User: The target is Stress responsive A/B Barrel Domain-containing protein.

Target sequence: MITHIVFFKLMDRSSRNIEKARDVLLSMSGKIPQLRHLEVGVDVLRSERSYDLALVTKFDSLEDLQAYQAHPVHVDVTKYIASVIESAVAVDYESEI

Starting binder sequence: QEIIIEIFRNMSEEEREEMMKLMKELYEEAKKNPHLRRMVLNYLRNSDDDDFFDDFYDDYYYKYLKIVIIIKQLI

Folding the sequences together gives this model.
């Protein structure tokens, strides 16, 4: 399996905006066949080096990850995230689960 | 290999037109965000593709596919 993790930092870091972004990311649930697992977490520590949100997703292969990224539901969610994001970082790795 | 291009190729004409509209909307949204603009410029500086946004002769949907590749790091 492939695990795809993204950390997001928003331009406006208010709780309202963070919760909205979380809800938009969660709206992909059940709409993308290749998306085996979807978790969205809101940071609770809020330290100086903390980001605001974590996305944890799982796919059967790199091919399926790329199909997810090309899916119109994903593109539409990415359009929203693009309007609010300051920065993002990602890690992609092979996992047993 | 660029699986996104292959997926785009295998769509119906109606599906491609709808995807191109969404990609245009994403591109226009990304242009409004100075942080995304900086991210894209940093990507271009680290690649050998200096004409990514200078597209007087660039293929219309090829340009948008390159933008989607960069922005896919968002989710």
């Amino acid at each position: 399996m492939i695990t795809h993790i993204v950390f997001f930092k928003l331009m406006d870091r208010s709780s309202r905006n963070i919760e909205k972004a979380r809800d938009v990311l969660l709206s992909m649930s059940g709409k993308i066949p290749q998306l085996r697992h979807l978790e969205v977490g809101v940071d609770v520590l809020r330290s100086e080096r903390s980001y605001d949100l974590a996305l944890v997703t799982k796919f059967d292969s790199l091919e399926d990850l790329q199909a997810y990224q090309a899916h119109p539901v994903h593109v539409d969610v990415t359009k929203y995230i693009a309007s609010v994001i300051e920065s993002a970082v990602a890690v992609d790795y092979e996992s047993e689960i | 290999q660029e699986i996104i291009i292959e997926i785009f190729r295998n769509m119906s004409e109606e599906e491609r037109e709808e995807m191109m509209k969404l990609m245009k909307e994403l591109y226009e949204e990304a242009k409004k965000n100075p942080h995304l603009r900086r991210m894209v410029l940093n990507y271009l500086r680290n690649s050998d593709d200096d004409d990514f946004f200078d597209d007087f002769y660039d293929d219309y949907y090829y340009k948008y596919l390159k933008i989607v590749i960069i922005i896919k790091q968002l989710i």

Reply: All structures and binding outcomes here are computed predictions, with no laboratory measurement behind them.

User: Is binding impaired by L22K in the binder?

Reply: Yes, it is predicted to be impaired, so the starting design stays. L22, in the binder's second helix, rests against the target's P72. With lysine there, the candidate cannot be placed reliably on the target. A proline ring offers a nonpolar surface, which probably suits leucine better than a flexible, charged side chain.

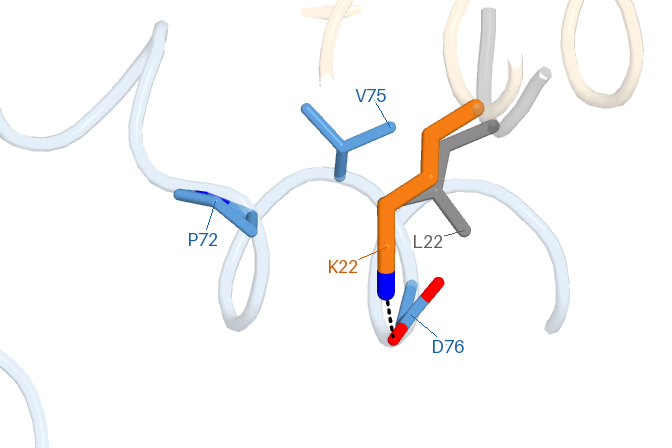
L22K near target P72, V75 and D76, with the old side chain in gray, the new one in orange and target residues in blue. In every panel, a dashed line is a polar contact in that particular model; the description keeps to bonds found in a majority of the models.

User: How does the combination of L26A, I71S, L74N and I75L look for binding?

Reply: Very poor: predicted binding deteriorates sharply, and the starting design stays. Binder L26, in the second helix, lies against target T78 and K79. In the fourth helix, L74 also meets T78, while I71 only grazes it. The binder's terminal I75 nestles among target F8, L25, L55, H74, V77, T78 and I81, and its backbone hydrogen-bonds to H4 and H74.

The candidate has no dependable bound position. Stripping nonpolar bulk from around T78 and reshaping the terminal side chain could both hurt, but their effects cannot be separated.

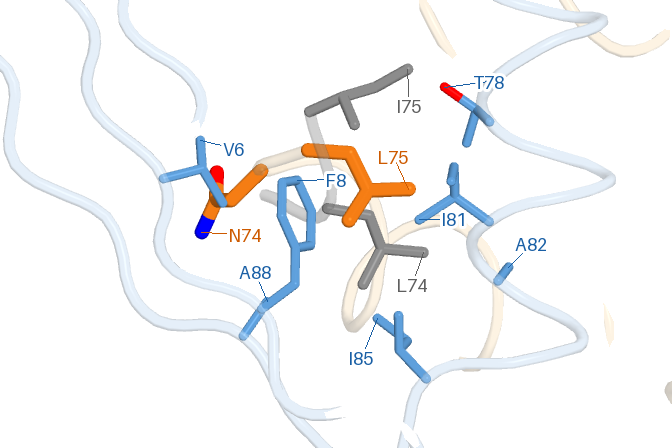
I75L and L74N, with target residues including F8, T78, I81 and I85.

User: Suppose I introduce H35F. What happens to binding?

Reply: Predicted binding increases, and this becomes the best design so far. H35, in the binder's third helix, touches target M11 and E86. Phenylalanine gives up M11 but lies along E86, S87 and A88, part of a target strand. Its larger, less polar ring probably covers that stretch better. Elsewhere, binder I75 gains a backbone hydrogen bond to target Y68, and binder E29 loses contact with target A82.

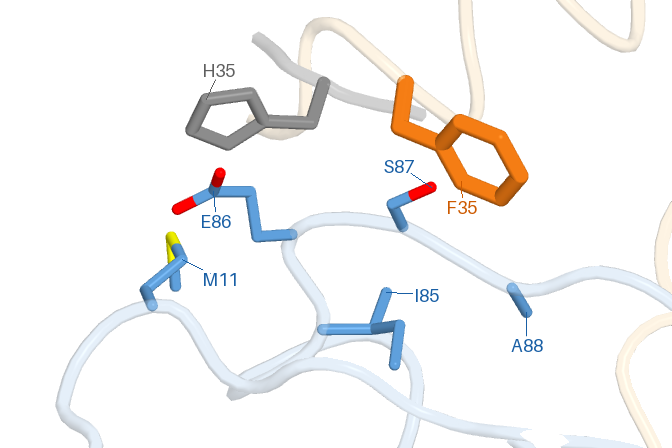
H35F beside target M11, E86, S87 and A88.

User: Does adding K72L impair binding?

Reply: Not at all; the prediction is that it's enhanced, so K72L joins H35F in the best design so far. K72, in the binder's fourth helix, leans on target Q69. Leucine instead meets target V75 and T78, whose methyl groups plausibly favor a nonpolar partner over a charged one.

Other contacts shift too. Binder F8, E29 and Q73 pick up target A70, A82 and Q69, respectively, while binder L22 leaves target D76 and binder L74 leaves target T78 and I81.

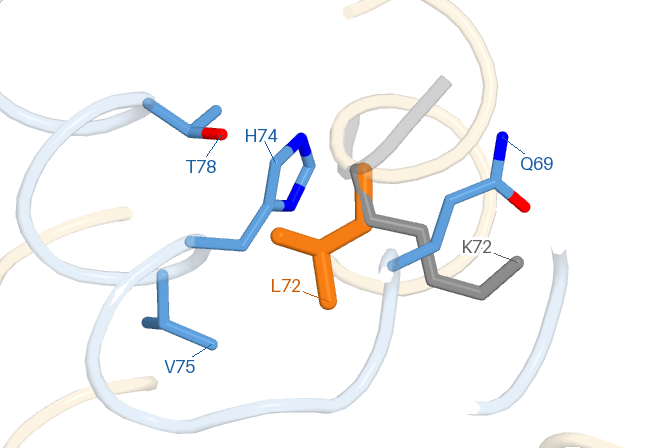
K72L with target Q69, H74, V75 and T78.

User: How do L36F, Q73Y, L74R and I75G look together?

Reply: Very poor; modelled binding falls a long way, and none is kept. Binder L36, in the third helix, sits against target A82 and I85. Near the binder's end, Q73 meets target Q69, L74 brushes V6, and I75 contacts F8 and T78 while hydrogen-bonding to H4 through its backbone.

No trustworthy bound arrangement emerges for this candidate. Glycine removes the terminal side chain, arginine brings charge to a largely nonpolar area, and the new rings may crowd their neighbors. Any of these could contribute.

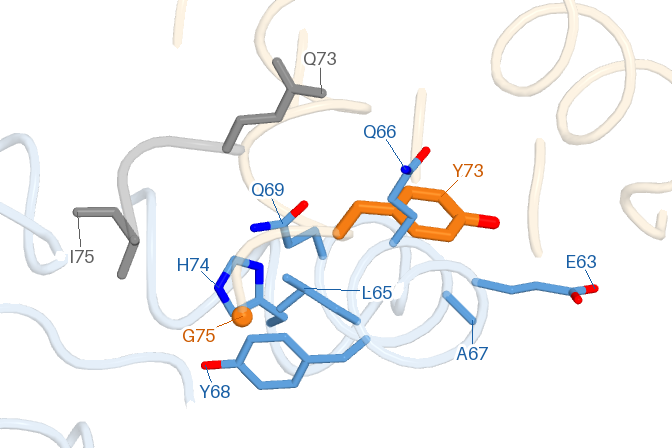
I75G and Q73Y, with the candidate laid onto the earlier design's pose, near target residues including Q66, Y68, Q69 and H74.

User: Say I introduce E29I. What happens to binding?

Reply: It stays about where it is in the prediction, so E29 remains. This residue in the binder's second helix touches target A82 and S83. Isoleucine keeps both and adds K79. Binder E25, Q73 and L74 also gain contacts with target K79, Q69 and A88, respectively. The additions bring no clear benefit, which suggests that position 29 accepts either a charged or a nonpolar side chain.

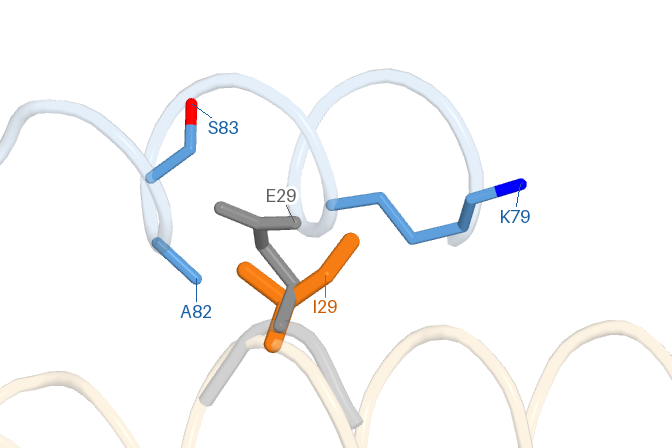
E29I beside target K79, A82 and S83.

User: Is binding impaired by Y43A, R45P, D48S and D54E together?

Reply: No, it is expected to improve, and all four are carried into the best design so far. Position 43 is in the binder's third helix and the others are in the following loop. None holds a steady contact with the target, before or after.

The interface changes elsewhere: binder L72 gains target H74, binder L74 regains target T78 and I81, and binder Q73 lets go of target Q69. The mutations may adjust the fold so that the fourth helix seats better, but that is an inference, and no single one can be credited.

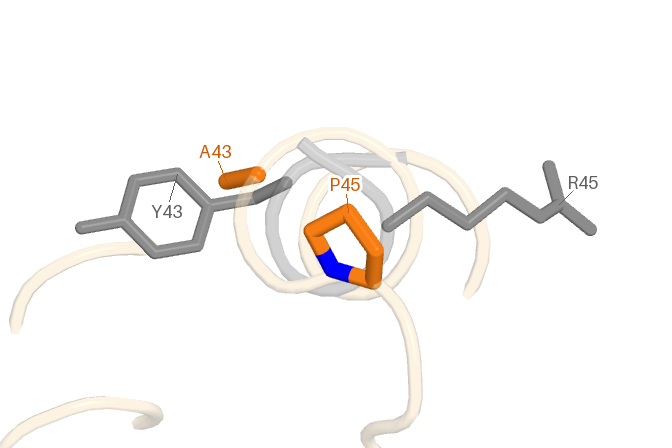
Y43A and R45P, with no target residue close enough to be drawn.

User: How does F35I look for binding?

Reply: Very poor, with a large predicted loss, so F35 stays. Where phenylalanine spans target E86, S87 and A88, isoleucine reaches only E86. Binder L36 also loses target I85, and binder L72 loses target Q69 and H74, though binder Q73 picks up Q69. Being hydrophobic appears insufficient at position 35: a short, branched side chain lacks the ring's reach and flat face.

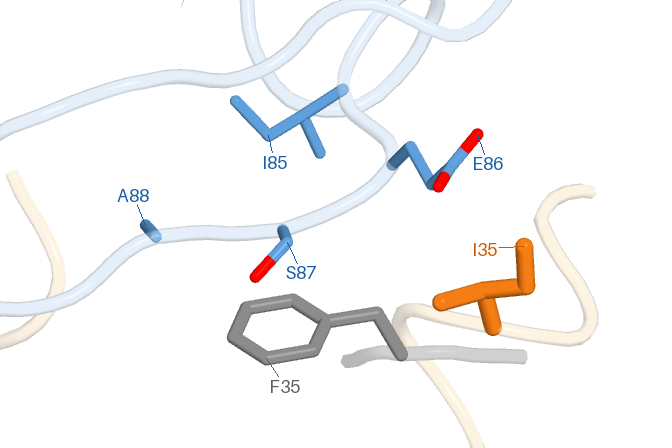
F35I with target I85, E86, S87 and A88.

User: What happens to binding if I introduce I3S, I7Y, M19Y and N33V?

Reply: Predicted binding decreases steeply, and the set is dropped. In the binder's first helix, I3S keeps target Q66 but loses E63, and I7Y keeps A70 but loses A67. In the second helix, M19Y retains target P72 and V75 and adds A70, including a hydrogen bond to its backbone.

Binder N33, in a loop, hydrogen-bonds to the backbone of target A82 and I85. Valine's side chain cannot do that and hardly reaches them. Binder I4 and E29 also lose target Q66 and A82, respectively. Together the losses seem to outweigh what the tyrosine at 19 adds, though individual effects are unknown.

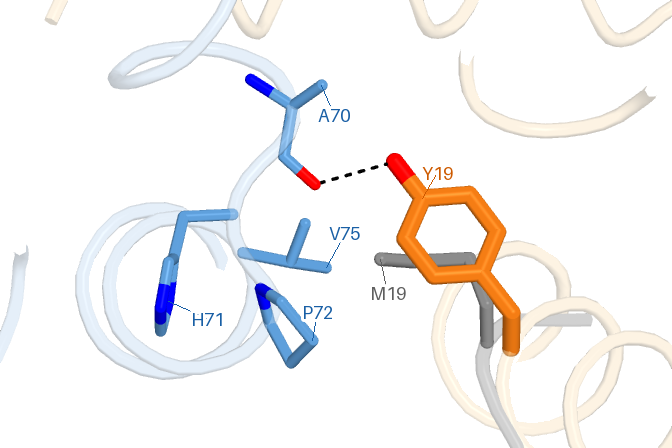
M19Y near target A70, H71, P72 and V75.

User: Is binding impaired by F35D?

Reply: Yes, the prediction has it impaired, and F35 again stays. Aspartate loses target S87 and A88 and puts a negative charge close to target E86. Binder L36 and L72 lose the same contacts as with F35I, while binder M39 and Q73 gain target S87 and Q69, respectively.

Charge repulsion may contribute, but lost coverage of the strand is the explanation that fits both mutations. The contacts do not clearly show why isoleucine fares worse than aspartate.

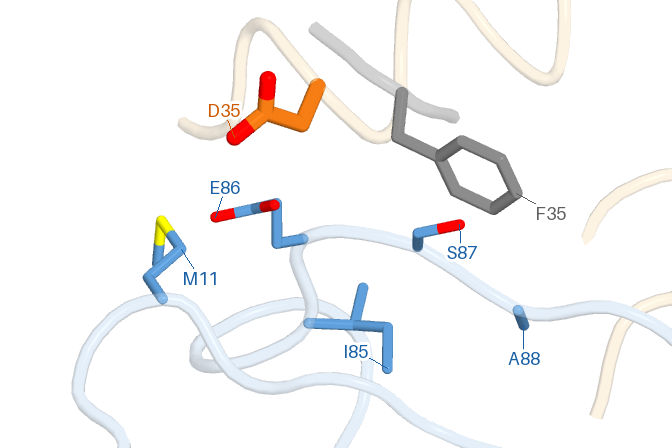
F35D with target residues including E86, S87 and A88.

User: How does Y57D look?

Reply: Unremarkable, with predicted binding essentially unchanged, so it is not adopted. Position 57 is in the binder's fourth helix, and neither residue makes lasting contact with the target. That probably explains why such a big chemical change is tolerated.

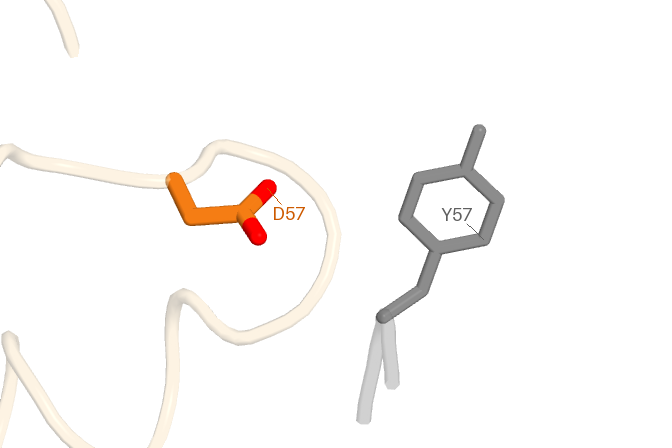
Y57D, with the old binder laid onto the new pose and no target residue near enough to be drawn.

User: Suppose I introduce R16K. What happens to binding?

Reply: Computed binding stays put, and R16 remains. The mutation preserves a positive charge in the binder's second helix, at a position where neither side chain consistently meets the target.

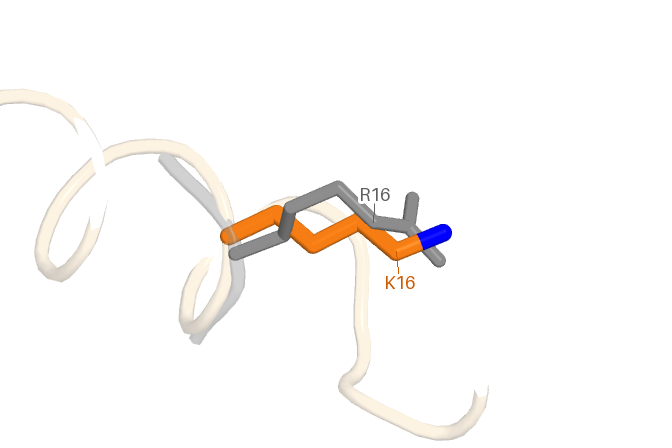
R16K, with no target residue within drawing range.

User: Do L22E, F35A, L72F and L74I together impair binding?

Reply: Yes, severely according to the prediction, and none is kept. Binder L22E trades contact with target P72 for a salt bridge to K79, but also sits near the like-charged D76. F35A retains only target E86. L72F keeps target Q69 and V75 but loses H74 and T78. L74I gives up target T78, I81, A82 and I85, and merely skims V6 and A88.

Binder I4, E29 and L36 also lose target A70, K79 and I85, respectively. The blame cannot be apportioned, but the new salt bridge seems unable to offset so much lost packing.

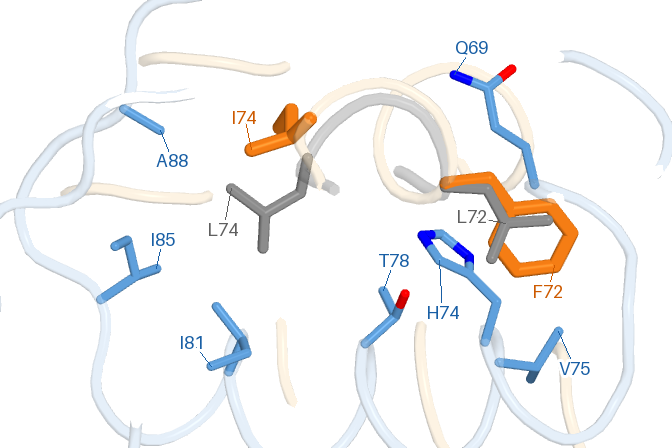
L72F and L74I, with target residues including H74, V75, T78, I81 and I85.

User: How does E6Q look for binding?

Reply: Neutral: modelled binding is about the same, so E6 stays. Neither glutamate nor glutamine at this spot in the binder's first helix has a stable target partner, and the charge appears to matter little.

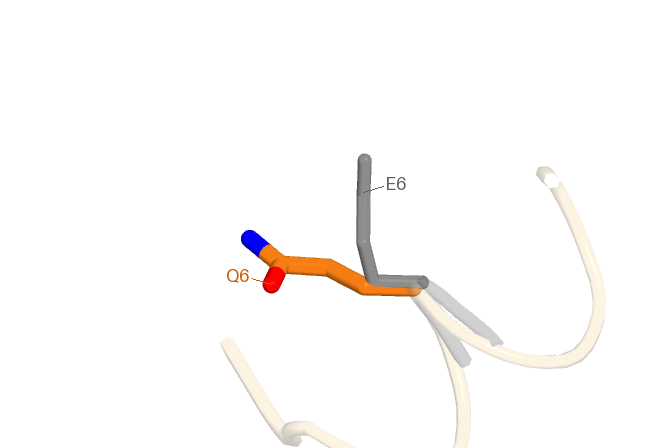
E6Q, with no target residue close enough to appear.

User: And if I introduce I69A?

Reply: Binding is expected to hold roughly level, and I69 is retained. Although it shares the binder's fourth helix with L72 and L74, it has no persistent target contact, and neither does alanine. Its bulk seems unnecessary for the interface.

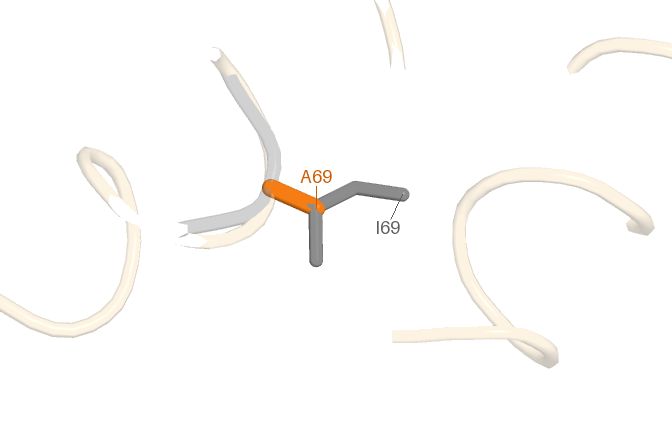
I69A, with no target residue near enough to be shown.

User: Is binding impaired by I4V, I7A, M19F and E25S together?

Reply: Yes, it is predicted to weaken, so the best design so far stands. In the binder's first helix, I4V loosens contact with target Q66 and A70, and I7A loses A67 and A70. In the second helix, M19F loses target P72 and V75, although binder M23 now reaches V75. E25S replaces a salt bridge to target K79 with a hydrogen bond. The shorter side chains probably reach the target less well, and the rigid ring may fit less readily than methionine, but no mutation is tested alone.

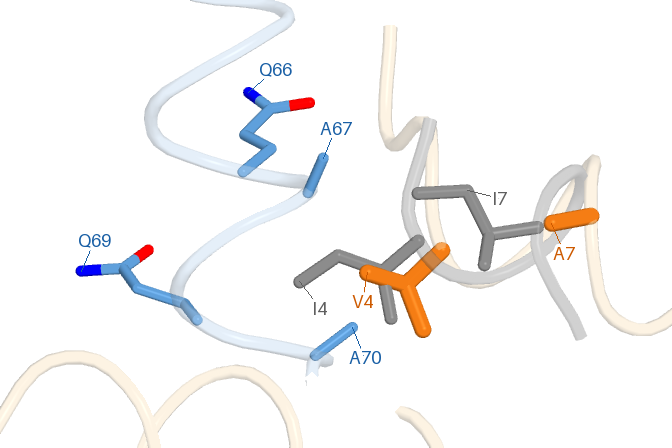
I4V and I7A near target Q66, A67, Q69 and A70.

User: Which design is best overall, and what does this target want from a binder?

Reply: The best carries H35F, Y43A, R45P, D48S, D54E and K72L. It is predicted to bind far better than the starting design, with a confidently modelled interface.

Final sequence: QEIIIEIFRNMSEEEREEMMKLMKELYEEAKKNPFLRRMVLNALPNSSDDDFFEDFYDDYYYKYLKIVIIILQLI

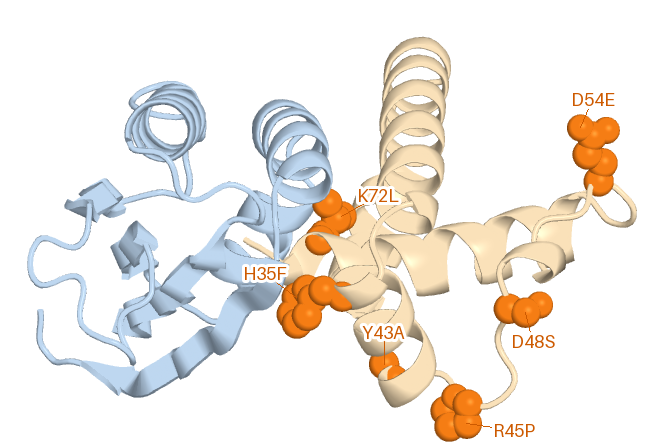
The final complex, with the target in pale blue, the binder in pale orange and side chains that differ from the start as orange spheres.

The predictions favor nonpolar side chains shaped to fit the target's helical surface and adjoining strand. Single mutations give the clearest evidence: phenylalanine at binder position 35 along target E86, S87 and A88, leucine at 72 against target V75 and T78, and leucine at 22 against target P72.

Contacts and grouped mutations support the rest less directly. Binder I75 sits among target F8, L25, V77 and I81, with backbone hydrogen bonds to H4 and Y68. Binder L26, L36 and L74 cover the stretch from target V75 to I85, while I3, I4, I7 and M19 cover E63 to V75. The favored polar partners are binder E25 for target K79, and binder N33 for the backbone of target A82 and I85.

Binder positions 6, 16, 29, 57 and 69 tolerate the changes tried, and mutations away from the interface can help as a group. The predictions argue against charge at 22, lysine at 72, small or branched residues at 35, and changing several of the nonpolar interface residues at once.